# A nanobody against an ESAT-6-like protein

The starting design was a 124-residue nanobody that lay across the helices of its target, an ESAT-6-like protein from Eubacteriales. All structures and binding outcomes here came from computation, and none was measured.

Target sequence: MANGIEIQTEALAADIRSMTEAVTQAERRTKEMFQLMSELDQMWDGPANRAFQAQFAADHSRMEALCREVRDLISCMEYAREQYDRCEDEVYETIASIQMEGGA

Starting nanobody: QVQLQESGGGLVQAGGSLRLSCAASEHNGTTLVAGWFRQAPGKEREFVAAIFVDFGVKYYADSVKGRFTISRDNAKRTQYLQMSSLKPEDTAVYYCAAFIEEDTPSGTRRAAYWGQGTQVTVSS

The predicted pose of the binder on its target:
Amino acid sequence: MANGIEIQTEALAADIRSMTEAVTQAERRTKEMFQLMSELDQMWDGPANRAFQAQFAADHSRMEALCREVRDLISCMEYAREQYDRCEDEVYETIASIQMEGGA
Amino acid sequence: QVQLQESGGGLVQAGGSLRLSCAASEHNGTTLVAGWFRQAPGKEREFVAAIFVDFGVKYYADSVKGRFTISRDNAKRTQYLQMSSLKPEDTAVYYCAAFIEEDTPSGTRRAAYWGQGTQVTVSS
Repeated sequence: MANGIEIQTEALAADIRSMTEAVTQAERRTKEMFQLMSELDQMWDGPANRAFQAQFAADHSRMEALCREVRDLISCMEYAREQYDRCEDEVYETIASIQMEGGA
Repeated sequence: QVQLQESGGGLVQAGGSLRLSCAASEHNGTTLVAGWFRQAPGKEREFVAAIFVDFGVKYYADSVKGRFTISRDNAKRTQYLQMSSLKPEDTAVYYCAAFIEEDTPSGTRRAAYWGQGTQVTVSS
């Protein structure tokens, strides 16, 4: 019973860590791509570049919004994990109280 | 110096297809962005397609979306433009372009390279 709660909490913590690593990498890559586009802008002048820039700006904005949404989800998962941890501690305290009373 | 060479241009009937190739000479760099541009007589050079190589993200001009596909074979250092449903308005000189990062003793350096162009003529 306690192992089932503990395993579920550990799986949630692993998911949070995995998602945090993924979004951090996505944010870094998004910034790298934006910087790369800025450098290209210096070399690909004219009307052709303007159309390309408009498409890129829209995609960059969408990617930033996605990363914010993932960060919000991670925050919700962290809150949920905190609630499970608190519940697990209360279970252990209850079991310890029962064992102490039974011994007594 | 990296050199880009286009091939596959020519004369084609409207509605037809062509595949352009652009091969880069051997180099130790990494292509960051590969692209295609075109210039019709009396017009300025315009963007056709690009691929951000490491990201796999592709961009197309509105005039060619759904008809043209950019791709790249990194092992061959070759990029392609598959052109389908060709129109007389697609008639132009097509240029390949690449933005390449090279490691040097003094650090990394990035530079843009352009091909010499290949003529595509679409007859009605």

Residues are numbered sequentially along each chain, not by an antibody scheme. The binder's CDR2 loop laid Phe52, Phe55 and Tyr59 over a hydrophobic patch around target Met33, Phe52 and Phe56. CDR1 met target Leu36 and Leu40, CDR3 reached Glu39 and Met43, and framework aromatics covered target Trp44. Each step was compared with the template, the best design up to that point, and every swap was in the binder.

## Val33 to Ala and Tyr59 to Ala

With these swaps in CDR1 and CDR2, predicted affinity fell. Ala33 kept target Leu40 but lost Leu36 and Trp44, while Ala59 gave up packing against Gln55 and Asp59, along with the hydrogen bond to the latter. Either truncation could have been responsible.

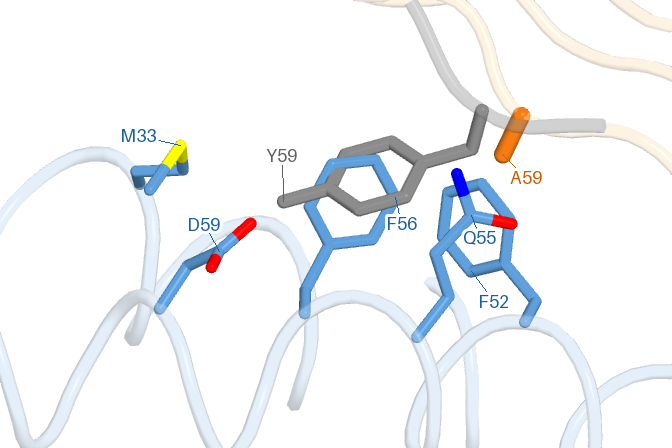
Tyr59 to Ala near target Phe52, Phe56 and Asp59, with the old side chain gray, the new one orange and target residues blue. In every panel, a dashed line is a polar contact in that particular model; the text follows the consensus of the predictions, so the two can differ.

## Ala111 to Val

This CDR3 swap ranked about the same and was not kept. Both side chains only grazed target Met43, so the added bulk probably had little to act on.

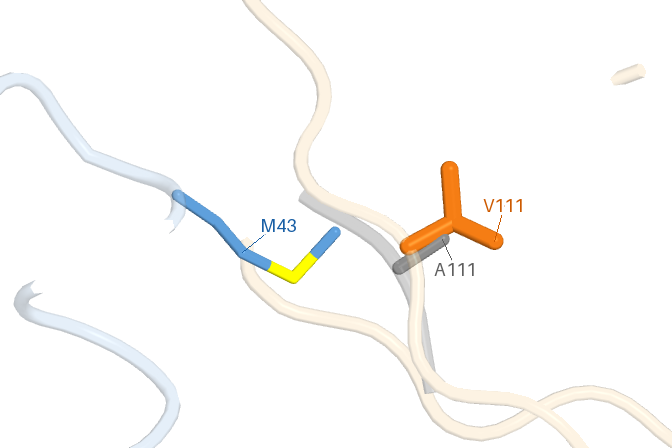
Ala111 to Val beside target Met43.

## Phe55 to Trp, Phe99 to Tyr and Ala112 to Asp

The design ranked better and became the template. In CDR2, Trp55 kept target Met33, reached Glu32 and Leu36, and hydrogen-bonded to the Arg29 backbone. In CDR3, Tyr99 preserved the old ring's packing and added a hydrogen bond to target Glu39, while Asp112 stayed against Met43. Broader packing and new polar contacts may both have helped.

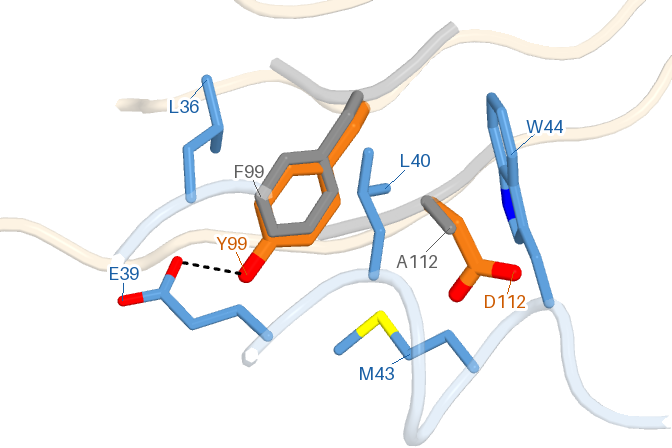
Phe99 to Tyr and Ala112 to Asp near target Glu39, Leu40 and Met43.

## Phe52 to Ser and Tyr59 to Leu

Predicted affinity fell sharply with this CDR2 pair, and no reliable pose emerged. Binder Phe52 had covered target Met33, Leu36, Met37, Leu40, Phe52 and Phe56, with Tyr59 alongside. Removing both rings probably left that patch poorly covered.

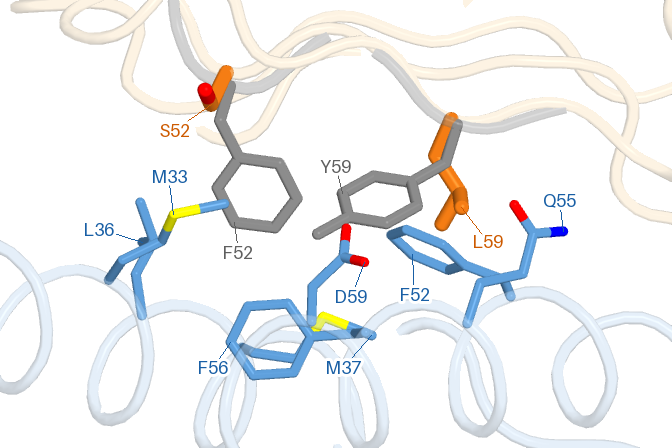
Phe52 to Ser and Tyr59 to Leu, laid onto the template's pose near target Met33, Phe52 and Phe56.

## Trp55 to Leu, Tyr59 to Asp and Arg110 to Lys

This variant was expected to be a far weaker binder, and its placement was uncertain. The new aspartate may have been repelled by target Asp59, the tyrosine's former partner. However, the swaps also removed the Trp55 ring and altered the CDR3 residue that had formed a salt bridge with target Glu39.

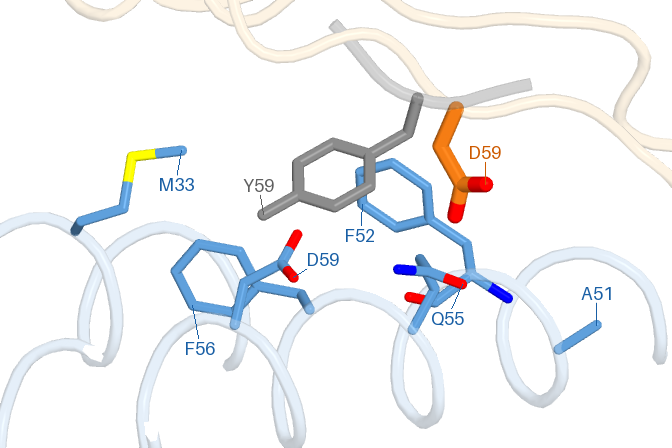
Tyr59 to Asp near target Gln55, Phe56 and Asp59.

## Asp54 to Gly and Tyr59 to Leu

Together these CDR2 swaps ranked worse. Gly54 retained a backbone hydrogen bond to target Arg29 but lost the salt bridge. Of the tyrosine's partners, Leu59 kept only target Phe52, and neighboring binder Tyr60 lost its backbone hydrogen bond to Gln55.

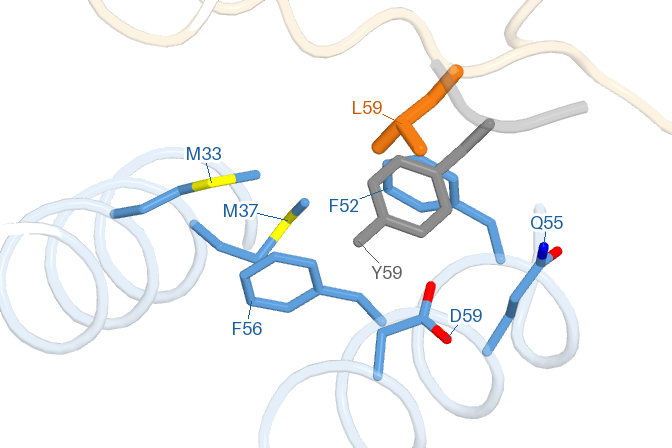
Tyr59 to Leu near target Phe52, Gln55 and Asp59.

## Leu32 to Gly, Tyr59 to Asp and Arg110 to Leu

This step, spanning all three CDRs, ranked far worse and gave no dependable structure. In the template, Leu32 had touched target Leu36, Tyr59 had bonded to Asp59, and Arg110 had paired with Glu39. The costs of replacing each could not be separated.

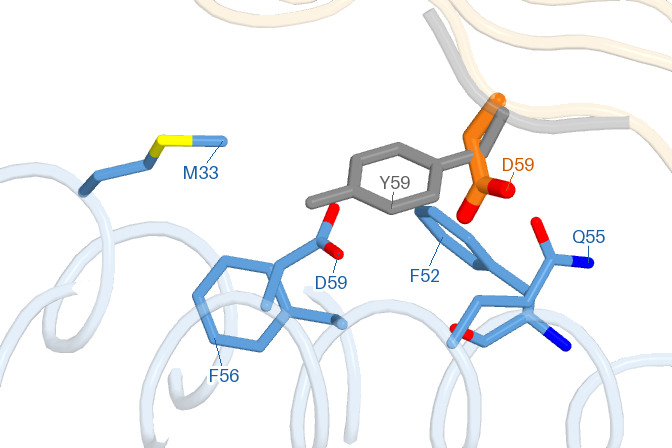
Tyr59 to Asp, laid onto the template's pose near target Phe56 and Asp59.

## Gly35 to Trp and Asp112 to Tyr

A large fall in predicted affinity followed. In CDR1, where glycine had only brushed target Trp44, Trp35 met Leu40, Trp44 and Phe52. Tyr112 kept target Met43 and also reached Leu40 and Trp44, while binder Val33 lost both. The added contacts did not explain the fall, though two large rings may have crowded one site.

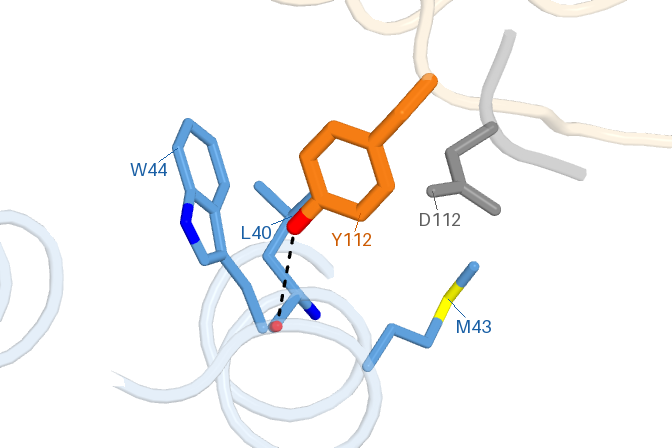
Asp112 to Tyr near target Leu40, Met43 and Trp44.

## Val33 to Trp, Trp55 to Leu and Ala97 to Thr

The combination ranked far worse. Trp33 traded target Leu36 and Trp44 for Met43, Leu55 fell short of Glu32 and Leu36, and Thr97 in CDR3 lost alanine's contact with Trp44. Backbone hydrogen bonds to target Arg29 and Gln55 also disappeared, suggesting a wider disturbance of the fit.

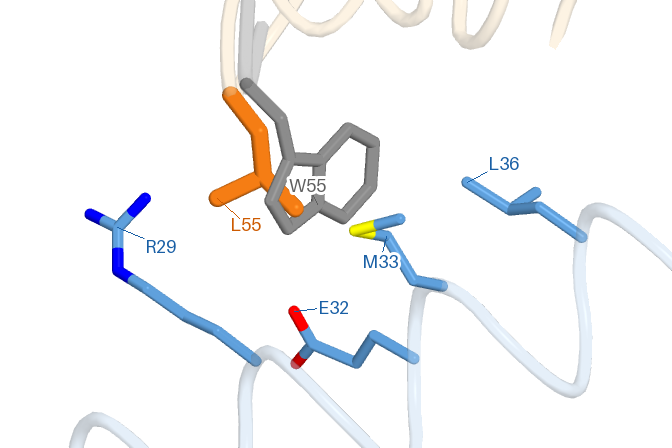
Trp55 to Leu near target Arg29, Glu32, Met33 and Leu36.

## Gly35 to Phe and Asp54 to Lys

Predicted affinity rose, and both swaps entered the template. Phe35 settled against target Leu40, Trp44 and Phe52, apparently filling space that glycine had left open. Position 54 exchanged its bonds to target Arg29 for a salt bridge with Glu32. Binder Asp112 gained a hydrogen bond to target Trp44, although Val33 lost its contacts. Neither swap was tested alone.

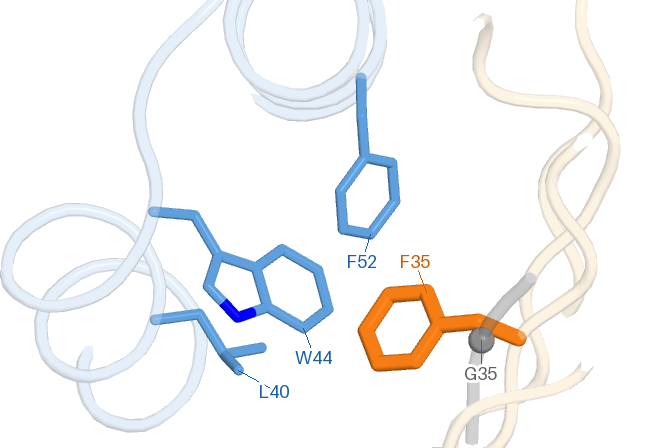
Gly35 to Phe near target Leu40, Trp44 and Phe52.

## Phe52 to Gln and Arg110 to Gln

The double glutamine variant was expected to bind far more weakly and could not be placed with confidence. A neutral, polar amide probably replaced neither the ring's packing around target Met33 and Phe56 nor the arginine's charge opposite Glu39.

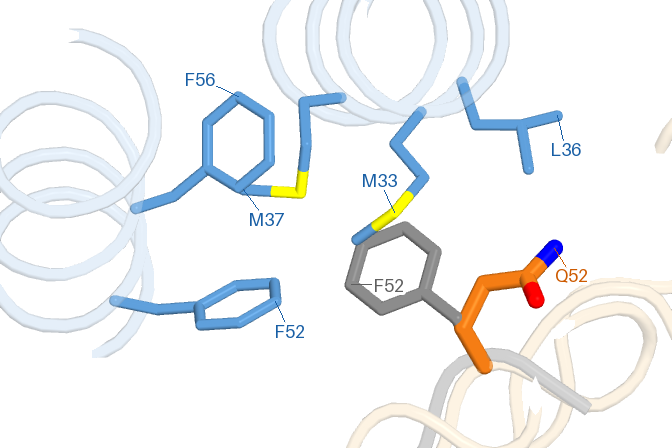
Phe52 to Gln, laid onto the template's pose near target Met33, Met37 and Phe56.

## Trp55 to Phe, Tyr99 to Leu and Asp112 to Asn

Here predicted affinity fell steeply. Phe55 lost target Leu36, Leu99 lost Glu39, and Asn112 kept its packing but no longer hydrogen-bonded to Trp44. The bond from binder Tyr59 to target Asp59 went too, so several modest losses may have added up.

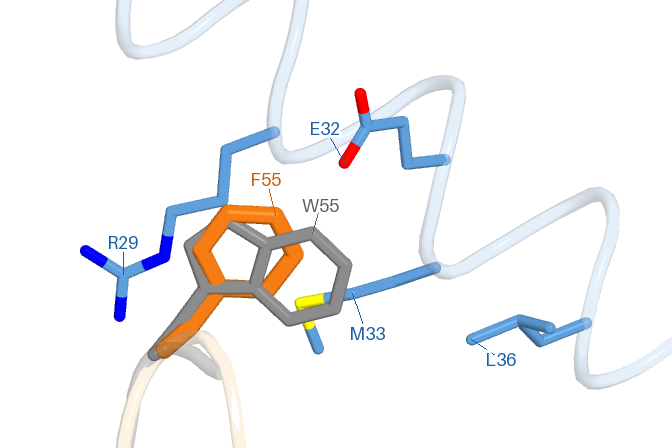
Trp55 to Phe near target Arg29, Glu32, Met33 and Leu36.

## Tyr59 to Phe

Removing this one hydroxyl made the design rank worse. The ring kept most of its packing but lost target Gln55 and the hydrogen bond to Asp59. The tyrosine's polar tip therefore appeared to matter in its own right.

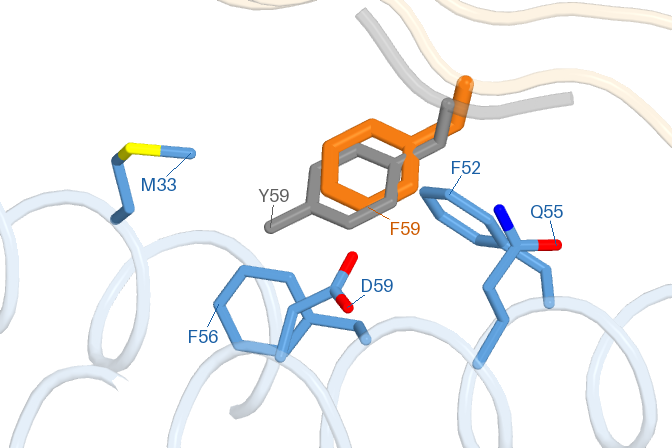
Tyr59 to Phe near target Gln55, Phe56 and Asp59.

## Trp55 to Phe

Made alone, this swap was expected to give a weaker binder. Phenylalanine still lay against target Arg29, Glu32 and Met33 but missed Leu36, which suggested that the larger indole was useful for its reach.

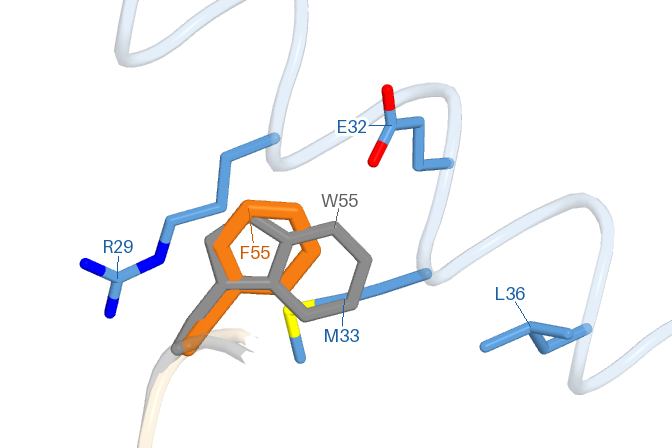
Trp55 to Phe beside target Met33 and Leu36.

## Val57 to Asn

This CDR2 swap ranked better and was carried forward. Asparagine kept valine's contact with target Met33 and added a hydrogen bond to Arg29. An amide plausibly suited this border between nonpolar and charged surface. Elsewhere, binder Phe47 gained target Ala51, and Tyr59 lost target Phe52.

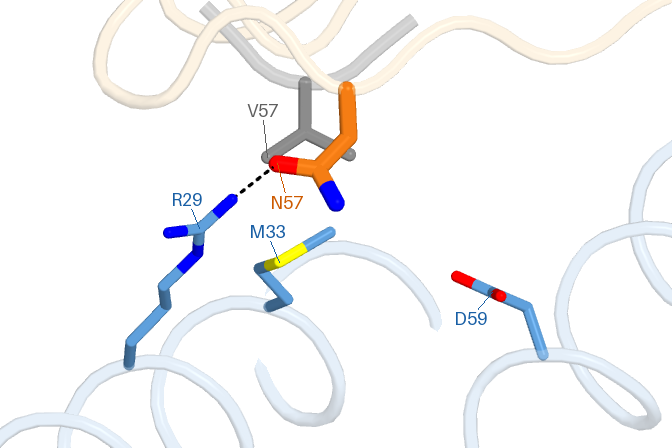
Val57 to Asn near target Arg29, Met33 and Asp59.

## Arg110 to Trp

Predicted affinity dropped greatly with this CDR3 swap, and no trustworthy pose remained. Tryptophan could not reproduce the salt bridge to target Glu39, a likely cause, although its bulk may also have interfered.

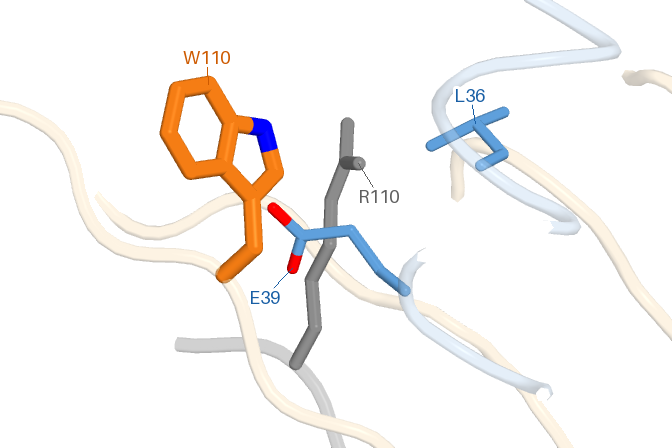
Arg110 to Trp near target Leu36 and Glu39.

## Asn57 to Gly

The glycine variant ranked far worse. Position 57 lost both its hydrogen bond to target Arg29 and its packing against Met33. Binder Tyr59 also left Met33, and framework Asp62 lost a hydrogen bond to target Gln55. Extra flexibility may have loosened CDR2.

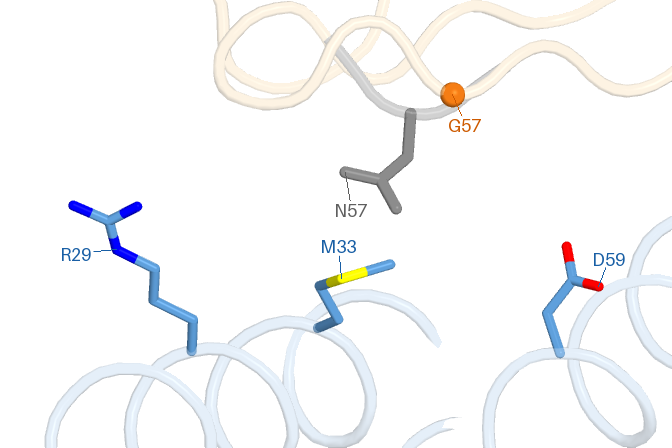
Asn57 to Gly near target Arg29, Met33 and Asp59.

## The final design and what the target wants

The best design carried Gly35 to Phe, Asp54 to Lys, Phe55 to Trp, Val57 to Asn, Phe99 to Tyr and Ala112 to Asp. It ranked far better than the start, and its interface was predicted with moderate confidence.

Final nanobody: QVQLQESGGGLVQAGGSLRLSCAASEHNGTTLVAFWFRQAPGKEREFVAAIFVKWGNKYYADSVKGRFTISRDNAKRTQYLQMSSLKPEDTAVYYCAAYIEEDTPSGTRRADYWGQGTQVTVSS

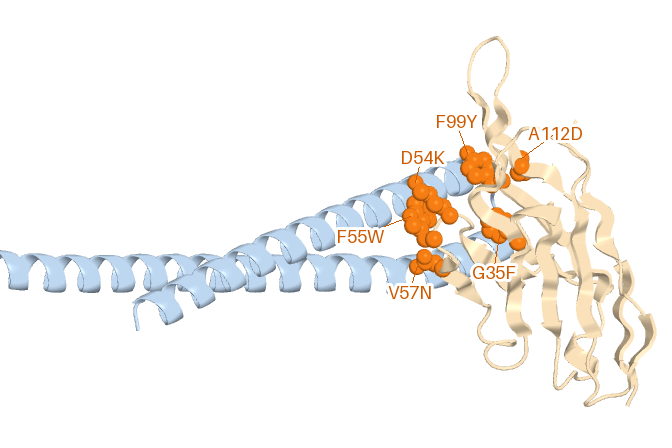
The final complex, with the target pale blue, the binder pale orange and side chains that differ from the start as orange spheres.

The predictions favored an aromatic core, with binder Phe52 and Trp55 over target Met33 and Leu36, and Phe35 and the framework rings around target Trp44. At the rim they favored matched polar groups: binder Tyr59 with target Asp59, Asn57 with Arg29, and Arg110 with Glu39. Single swaps supported Trp55, Asn57, Tyr59 and Arg110, whereas support for Phe35, Phe52, Lys54, Tyr99 and Asp112 came only from combinations.

They disfavored shrinking the CDR2 aromatics, removing the side chain at 57 or the positive charge at 110, and placing large rings at both 35 and 112.